# Reshaping a minibinder against a Legionella lipoprotein carrier

The starting design is a 65-residue minibinder lying across the strands of its target, the outer-membrane lipoprotein carrier protein of Legionella pneumophila.

Target sequence: QTSAEVLQSKLNAIQTMTANFSQIVKAKNREVSRSSGSMALQRPGRFRWQTKDPLEQLIVADGQKMWIYDVDLEQVTVKNQEKGLGGTAALFLSGYDETLTHDFDVSEKQKGKLTVFDLKSKSAKENFQRIKLIFSQSTLIGLELYDQLGQITDVKLVQIKSNPKLPAKLFQFKPPKGVDVVKQ

Starting design: MKTSRDIIRSPDGRLYVLELDFDEEKLRIYDAEDIDKPVEEYSDDEIKEVLKELRRNAEYYPRVI

Predicted structure:
């Protein structure tokens, strides 16, 4: 069983998930951004990513469209989900396209009781050249995203619930009245 | 030290980094190939409208995923 197959099996076992996140972006080993909020996902291809600090932003992938609501700007950006999710960790987490593991060379390493999957992009055109997924047994507890600009995004997940029952409305989005909607 | 960073892609395919500095109330735009100095800088009451216009003129990639 390859590391890619092991990873896909672990991702497939996560049908739904909720967590709180904290996120730090580093460039040249220095913190350049910090944010926090909550997340939810539902296979296949649905997720909700709600940043509450420092600015409110809600991202919803509903299986067809990806909605990005910048609350303080009173503006919504909408993209086709395939276009908006290409080469992102959201595609692995949400199970949007099983062929995503084909786009990465996957290795794994045991670090104490943690399993770290190291995904290296086969294509120079991906937004992330490298992704690490950190599991404690069957639970995804963190991600490290290495972008093409040399920045590292470190995402820590806490208050994790695995496979809770989630209402479908959690992954639906309708722009509020009066909000500017921009199609990308 | 309160900043956020996002990425946009202009229609010609070039990548830019948007840096919103909450302490200085500035928006800086960097060419991804030369991150050491901004190519544009906006202050205070200009920032909201510039950010909204950038969503119309460039493809936006939020930093969270």

The binder's first strand runs beside target Val32, and its helix rests on target Leu73, Gln75 and Val182. A short strand then crosses target Ile68, and the tail reaches target Trp49.

All structures and binding effects here are computed, not measured. Each mutant is built on and compared with the parent, the best design so far. Substitutions are always in the binder.

## 1. Positions 60 and 63

We change tyrosine 60 to arginine and arginine 63 to histidine. Tyr60 lies on target Ile68 and hydrogen bonds to Gln57, while Arg63 pairs with target Asp147.

In this model, the substitutions appear to leave binding far worse, so the parent stays. Arg60 reaches target Asp70 and Thr77, but the Gln57 and Asp147 links disappear. Binder Arg55 already pairs with Asp70, so a second arginine may crowd the site.

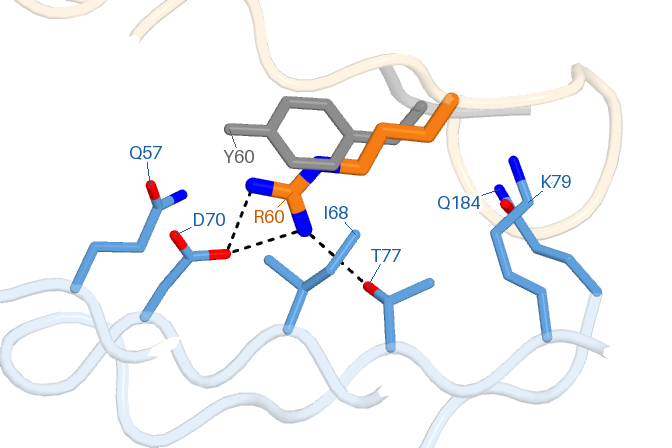
Tyrosine 60 to arginine near target Ile68, Asp70 and Thr77, with the old side chain gray, the new one orange and target residues blue. Only one of the repeated predictions is pictured each time, with dashes for its possible hydrogen bonds; the description keeps to bonds found in a majority of the models.

## 2. Positions 5 and 56

This mutant takes arginine 5 to methionine and arginine 56 to lysine. Arg5 touches target Val32; Arg56 meets target Asp180 and Val182.

Versus the parent, it is predicted to be the weaker binder and is dropped. Both new residues keep those partners, so the contacts do not explain the loss.

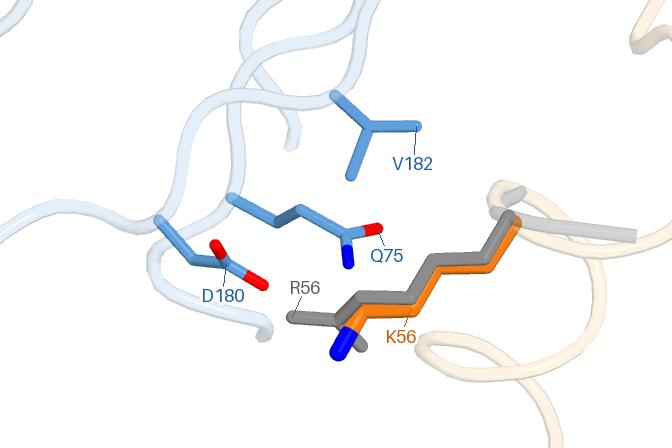
Arginine 56 to lysine beside target Asp180 and Val182.

## 3. Positions 20 and 48

Next come leucine 20 to phenylalanine and lysine 48 to arginine. Leu20 grazes target Leu55, and Lys48 leans on target Leu73.

With this pair, predicted binding ends up worse, and neither is kept. Arg48 adds a hydrogen bond to the target's Asp72 backbone, while Phe20 finds no lasting partner. The larger ring might disturb the binder's own packing.

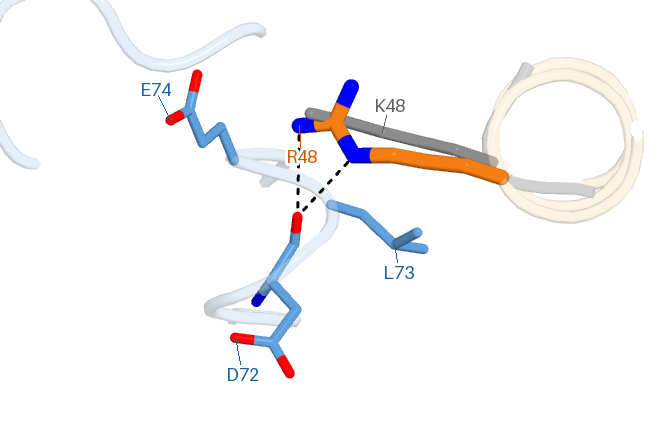
Lysine 48 to arginine beside target Asp72 and Leu73.

## 4. Positions 55 and 63

We change arginine 55 to glutamate and arginine 63 to asparagine. These arginines form salt bridges with target Asp70 and Asp147, respectively.

Per the model, binding moves sharply downward, and the parent stands. Both bridges vanish. Glu55 hydrogen bonds to target Gln75 and Thr77 but puts a negative charge beside Asp70, a likely source of repulsion.

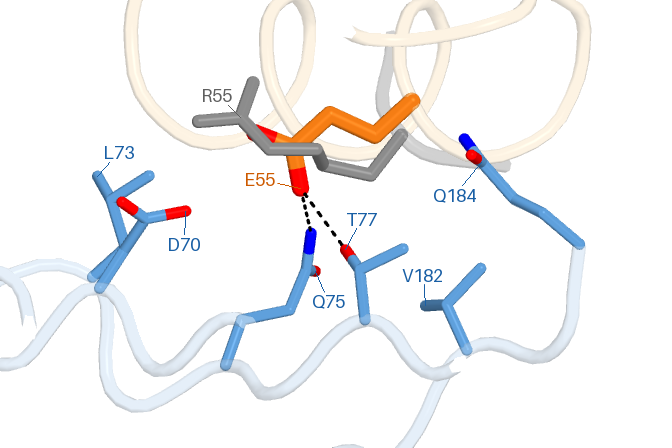
Arginine 55 to glutamate near target Asp70, Gln75 and Thr77.

## 5. Positions 5 and 60

Arginine 5 to alanine is combined with tyrosine 60 to arginine. Arg5 covers target Val32, and Tyr60 contacts target Gln57 and Ile68.

The prediction is a much worse binder, which is discarded. Ala5 makes no stable contact, and binder Thr3 loses its bond to the target's Val32 backbone. Arg60 again joins binder Arg55 at target Asp70, where they may compete.

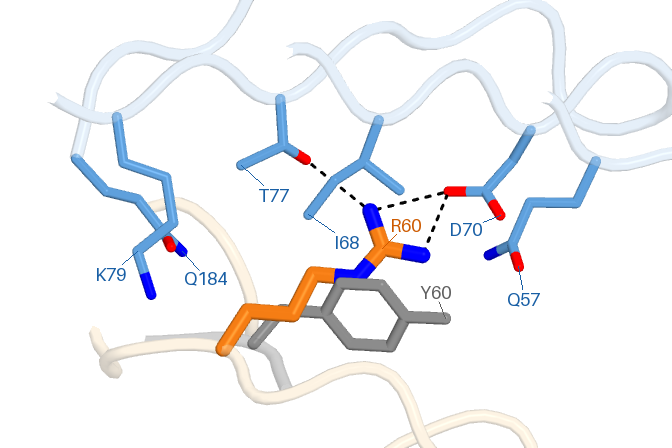
Tyrosine 60 to arginine among target Gln57, Ile68 and Asp70.

## 6. Positions 62 and 63

Here we take proline 62 to valine and arginine 63 to lysine. Pro62 sits against target Ile59 and Ile68, and Arg63 against target Val25 and Asp147.

In this model, the pair appears to weaken binding and is set aside. Val62 has no consistent partner, and Lys63 only brushes target Phe128. Proline's rigid ring may help hold the tail in place.

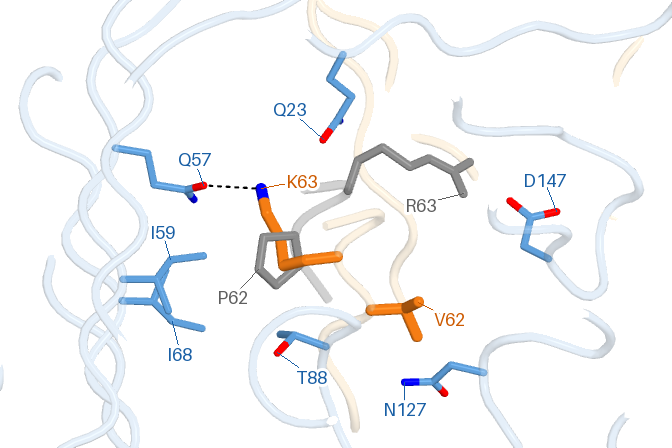
Proline 62 to valine and arginine 63 to lysine, with target Ile59, Ile68 and Asp147.

## 7. Positions 5 and 55

This mutant carries arginine 5 to alanine and arginine 55 to histidine. Arg5 touches target Val32; Arg55 pairs with target Asp70 and lies along Gln75.

Against the parent, it is predicted to be the stronger binder and becomes the new parent. Ala5 makes only glancing contacts, His55 hydrogen bonds to target Gln75, and binder Tyr60 now bonds to target Asp70. Removing the long arginine may free that carboxylate for position 60, though neither substitution is tested alone.

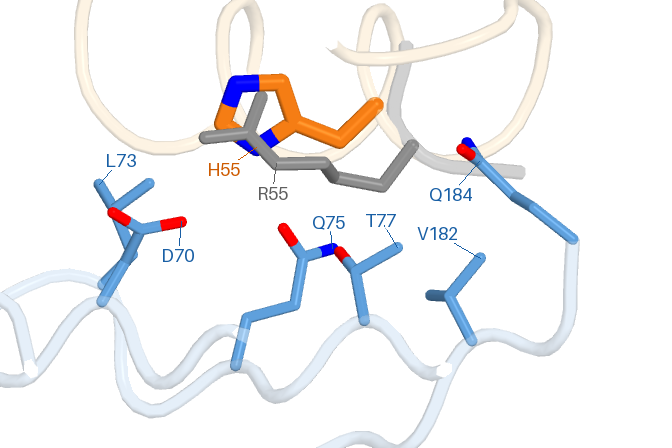
Arginine 55 to histidine near target Asp70 and Gln75.

## 8. Positions 5, 51 and 58

We change alanine 5 to methionine, leucine 51 to methionine and alanine 58 to leucine. Ala5 skims target Val32, Leu51 touches target Leu73, and Ala58 has a backbone hydrogen bond with target Gln184.

With these three, modelled binding ends up far worse, so none is kept. Met5 settles on Val32 and the other two keep their partners, but binder Lys52 and Arg63 lose backbone bonds to the target. Added bulk may shift the binder's seating.

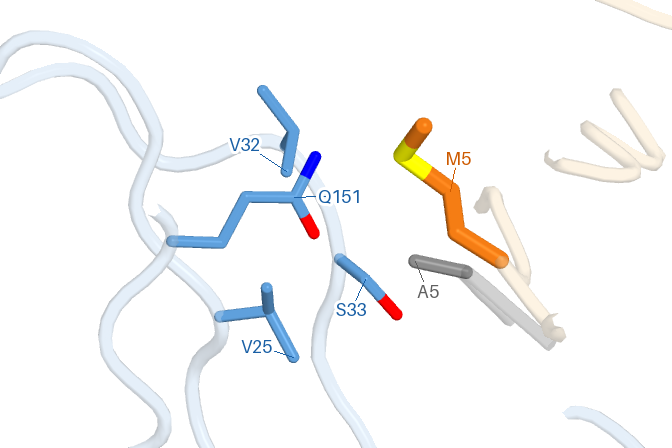
Alanine 5 to methionine beside target Val32 and Ser33.

## 9. Positions 55 and 56

The substitutions are histidine 55 to asparagine and arginine 56 to histidine. His55 bonds to target Gln75, and Arg56 pairs with target Asp180.

Per the model, binding falls steeply, and the parent stays. Asn55 adds a bond to target Thr77, but His56 offers Asp180 only a hydrogen bond, and binder Tyr60 loses target Asp70. Weaker engagement of both carboxylates is a plausible cause.

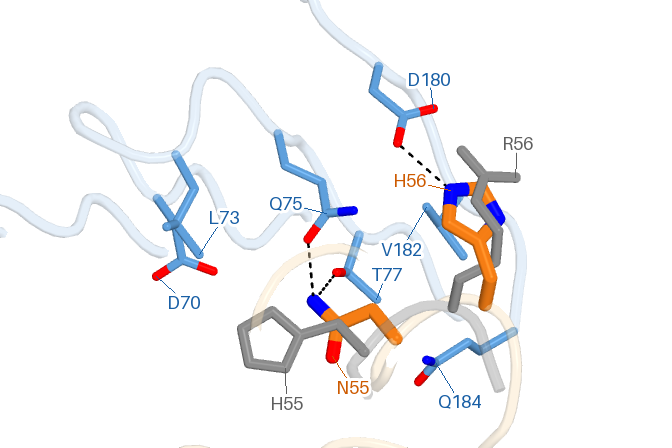
Histidine 55 to asparagine and arginine 56 to histidine, with target Gln75 and Asp180.

## 10. Positions 35 and 65

We take isoleucine 35 to leucine and isoleucine 65 to alanine. Ile35 touches target Ala27 and Lys28; Ile65 nestles among target residues including Phe47, Trp49 and Ile59.

The prediction is a roughly neutral change, so the parent remains. Leu35 scarcely reaches the target. Ala65 keeps Trp49 and gains backbone hydrogen bonds with target Gln23 and Ala90, perhaps offsetting the lost packing.

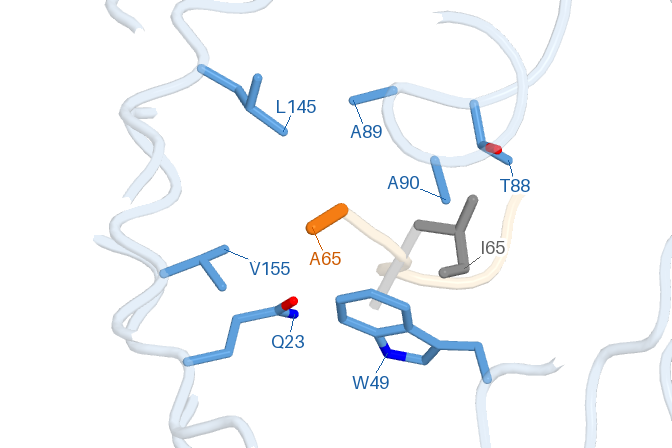
Isoleucine 65 to alanine near target Gln23, Trp49 and Ala90.

## 11. Positions 4 and 15

Next are serine 4 to phenylalanine and leucine 15 to tyrosine. Ser4 has a backbone hydrogen bond with target Ser33, and Leu15 rests on target Leu149.

In this model, the pair appears to improve binding, and both carry forward. Phe4 spreads over target Ser35, Pro54 and Leu55, Tyr15 keeps Leu149, and binder Glu19 gains a salt bridge with target Arg30. Burying nonpolar surface under Phe4 may help, though its share cannot be separated from Tyr15's.

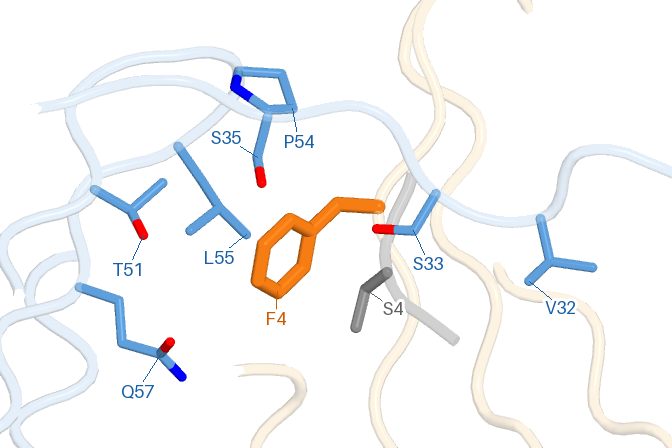
Serine 4 to phenylalanine beside target Ser35, Pro54 and Leu55.

## 12. Positions 19, 55 and 60

We change glutamate 19 to tyrosine, histidine 55 to arginine and tyrosine 60 to phenylalanine. Glu19 pairs with target Arg30, His55 bonds to target Gln75, and Tyr60 to target Gln57 and Asp70.

Versus the parent, this is predicted to be a far weaker binder and is dropped. Tyr19 trades its salt bridge for target Val32 and Gln151. Arg55 regains Asp70, while Phe60 lacks the hydrogen-bonding hydroxyl. The lost polar links probably outweigh the gains.

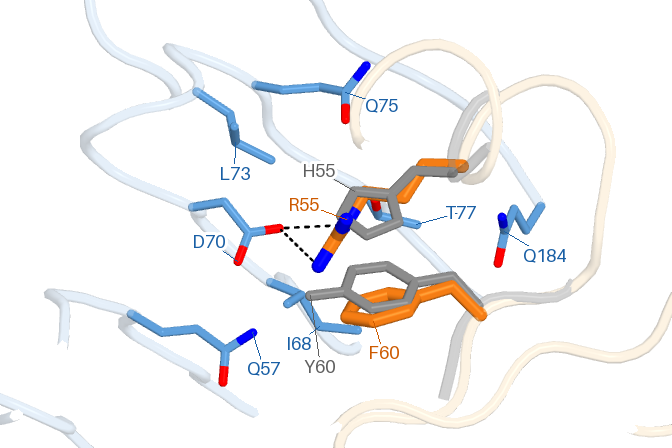
Tyrosine 60 to phenylalanine and histidine 55 to arginine, with target Gln57, Asp70 and Gln75.

## 13. Positions 52, 60 and 65

This mutant combines lysine 52 to arginine, tyrosine 60 to arginine and isoleucine 65 to alanine. Lys52 lies on target Leu73 and Gln75, Tyr60 bonds to target Gln57 and Asp70, and Ile65 touches target Trp49 and Ala89.

With these three, predicted binding ends up better, giving a new parent. Arg52 bonds to the target backbone at Leu73 and Glu74 and pairs with Asp180. Arg60 bridges to target Asp70, and Ala65 keeps Trp49. Unlike in mutants 1 and 5, Arg60 has no rival arginine at 55, which may explain the difference, although Arg52 could be supplying the gain.

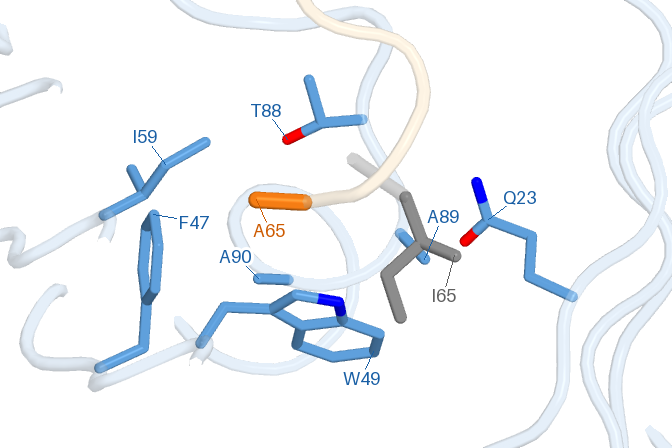
Isoleucine 65 to alanine near target Trp49 and Ala89.

## 14. Positions 58 and 65

We take alanine 58 to tyrosine and alanine 65 to isoleucine. Ala58 has its backbone bond with target Gln184, and Ala65 touches target Trp49.

Per the model, binding drops a long way, and the parent holds. Ile65 adds contacts with target Thr88, Ala89 and Ala90, Tyr58 adds none, and binder Phe4 loses some packing. As in mutant 8, bulk at 58 is a suspect.

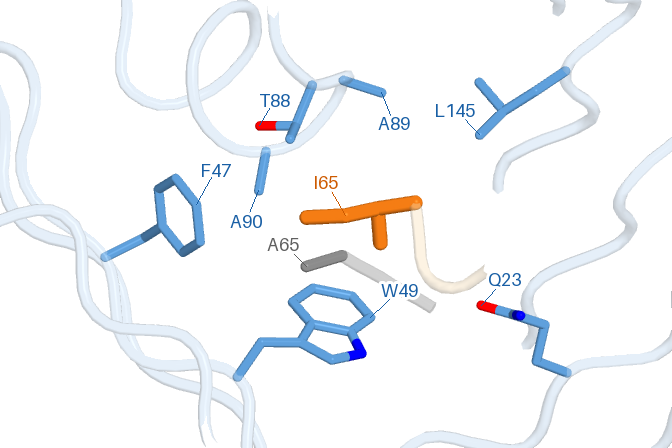
Alanine 65 to isoleucine among target Trp49, Thr88, Ala89 and Ala90.

## 15. Positions 7, 55 and 63

The substitutions are isoleucine 7 to threonine, histidine 55 to leucine and arginine 63 to asparagine. Ile7 grazes target Leu149 and Gln151, His55 bonds to target Gln75, and Arg63 pairs with target Asp147.

The prediction is little change, and the parent is retained. Thr7 hydrogen bonds to Gln151, Leu55 makes only faint contacts, and Asn63 exchanges the salt bridge for packing against target Val25. Gains and losses may cancel.

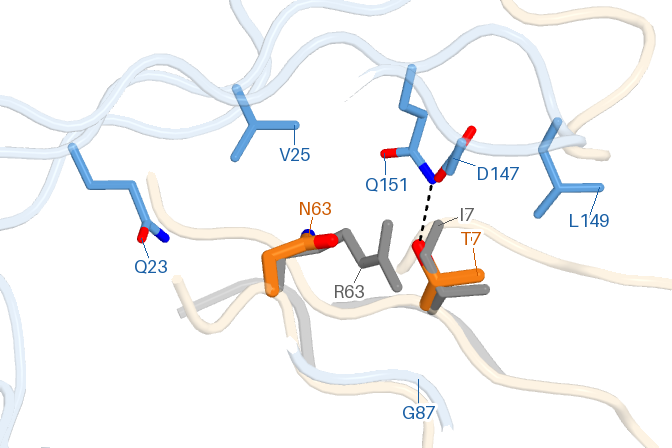
Arginine 63 to asparagine and isoleucine 7 to threonine, with target Val25, Asp147 and Gln151.

## 16. Positions 30 and 56

We change tyrosine 30 to arginine and arginine 56 to glutamate. Binder Tyr30 lies against target Arg30, and Arg56 pairs with target Asp180.

In this model, the pair appears to leave binding far worse and is rejected. The binder's new Arg30 finds no stable partner, and Glu56 sits close to Asp180. Like charges probably repel at both sites.

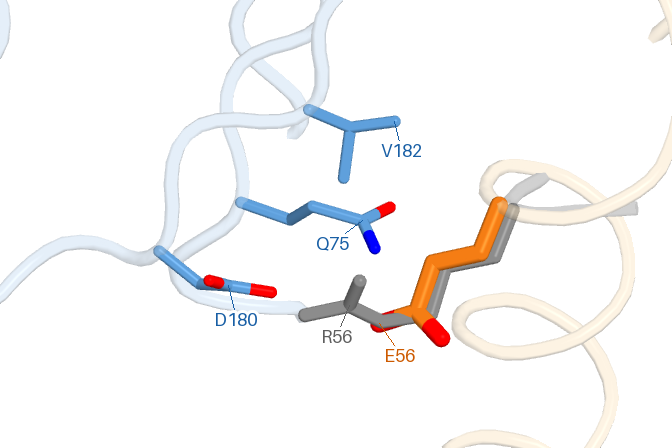
Arginine 56 to glutamate beside target Asp180 and Val182.

## What the target wants

The best design is mutant 13, predicted to bind far better than the start, with a confidently modelled interface. It carries Phe4, Ala5, Tyr15, Arg52, His55, Arg60 and Ala65.

Final design: MKTFADIIRSPDGRYYVLELDFDEEKLRIYDAEDIDKPVEEYSDDEIKEVLRELHRNAERYPRVA

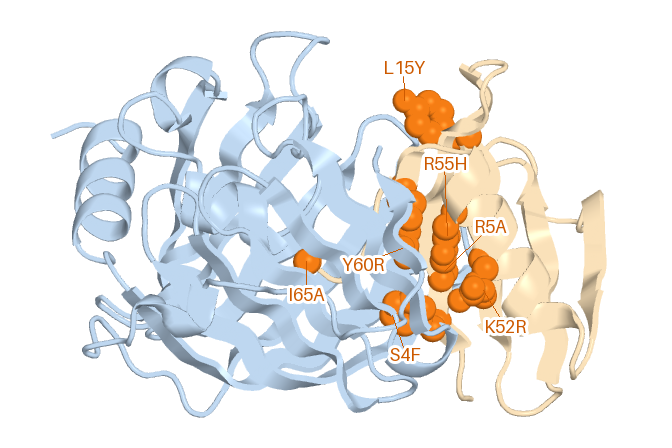
The final complex, with the target pale blue, the binder pale orange and side chains that differ from the start as orange spheres.

Because substitutions always come in groups, individual preferences are inferences. The predictions favor positive charge facing the target's carboxylates: arginines at binder positions 52 and 56 for Asp180, and at 60 for Asp70 when a compact histidine occupies 55. They also favor aromatic rings at 4 and 15, over target Pro54, Leu55 and Leu149, glutamate at 19 opposite target Arg30, and proline at 62 against target Ile59 and Ile68. Alanine suffices at 5 and 65, and the salt bridge from binder Arg63 seems dispensable in at least one combination.

The predictions argue against acidic residues at binder positions 55 and 56, bulky ones at 58, and arginines at both 55 and 60.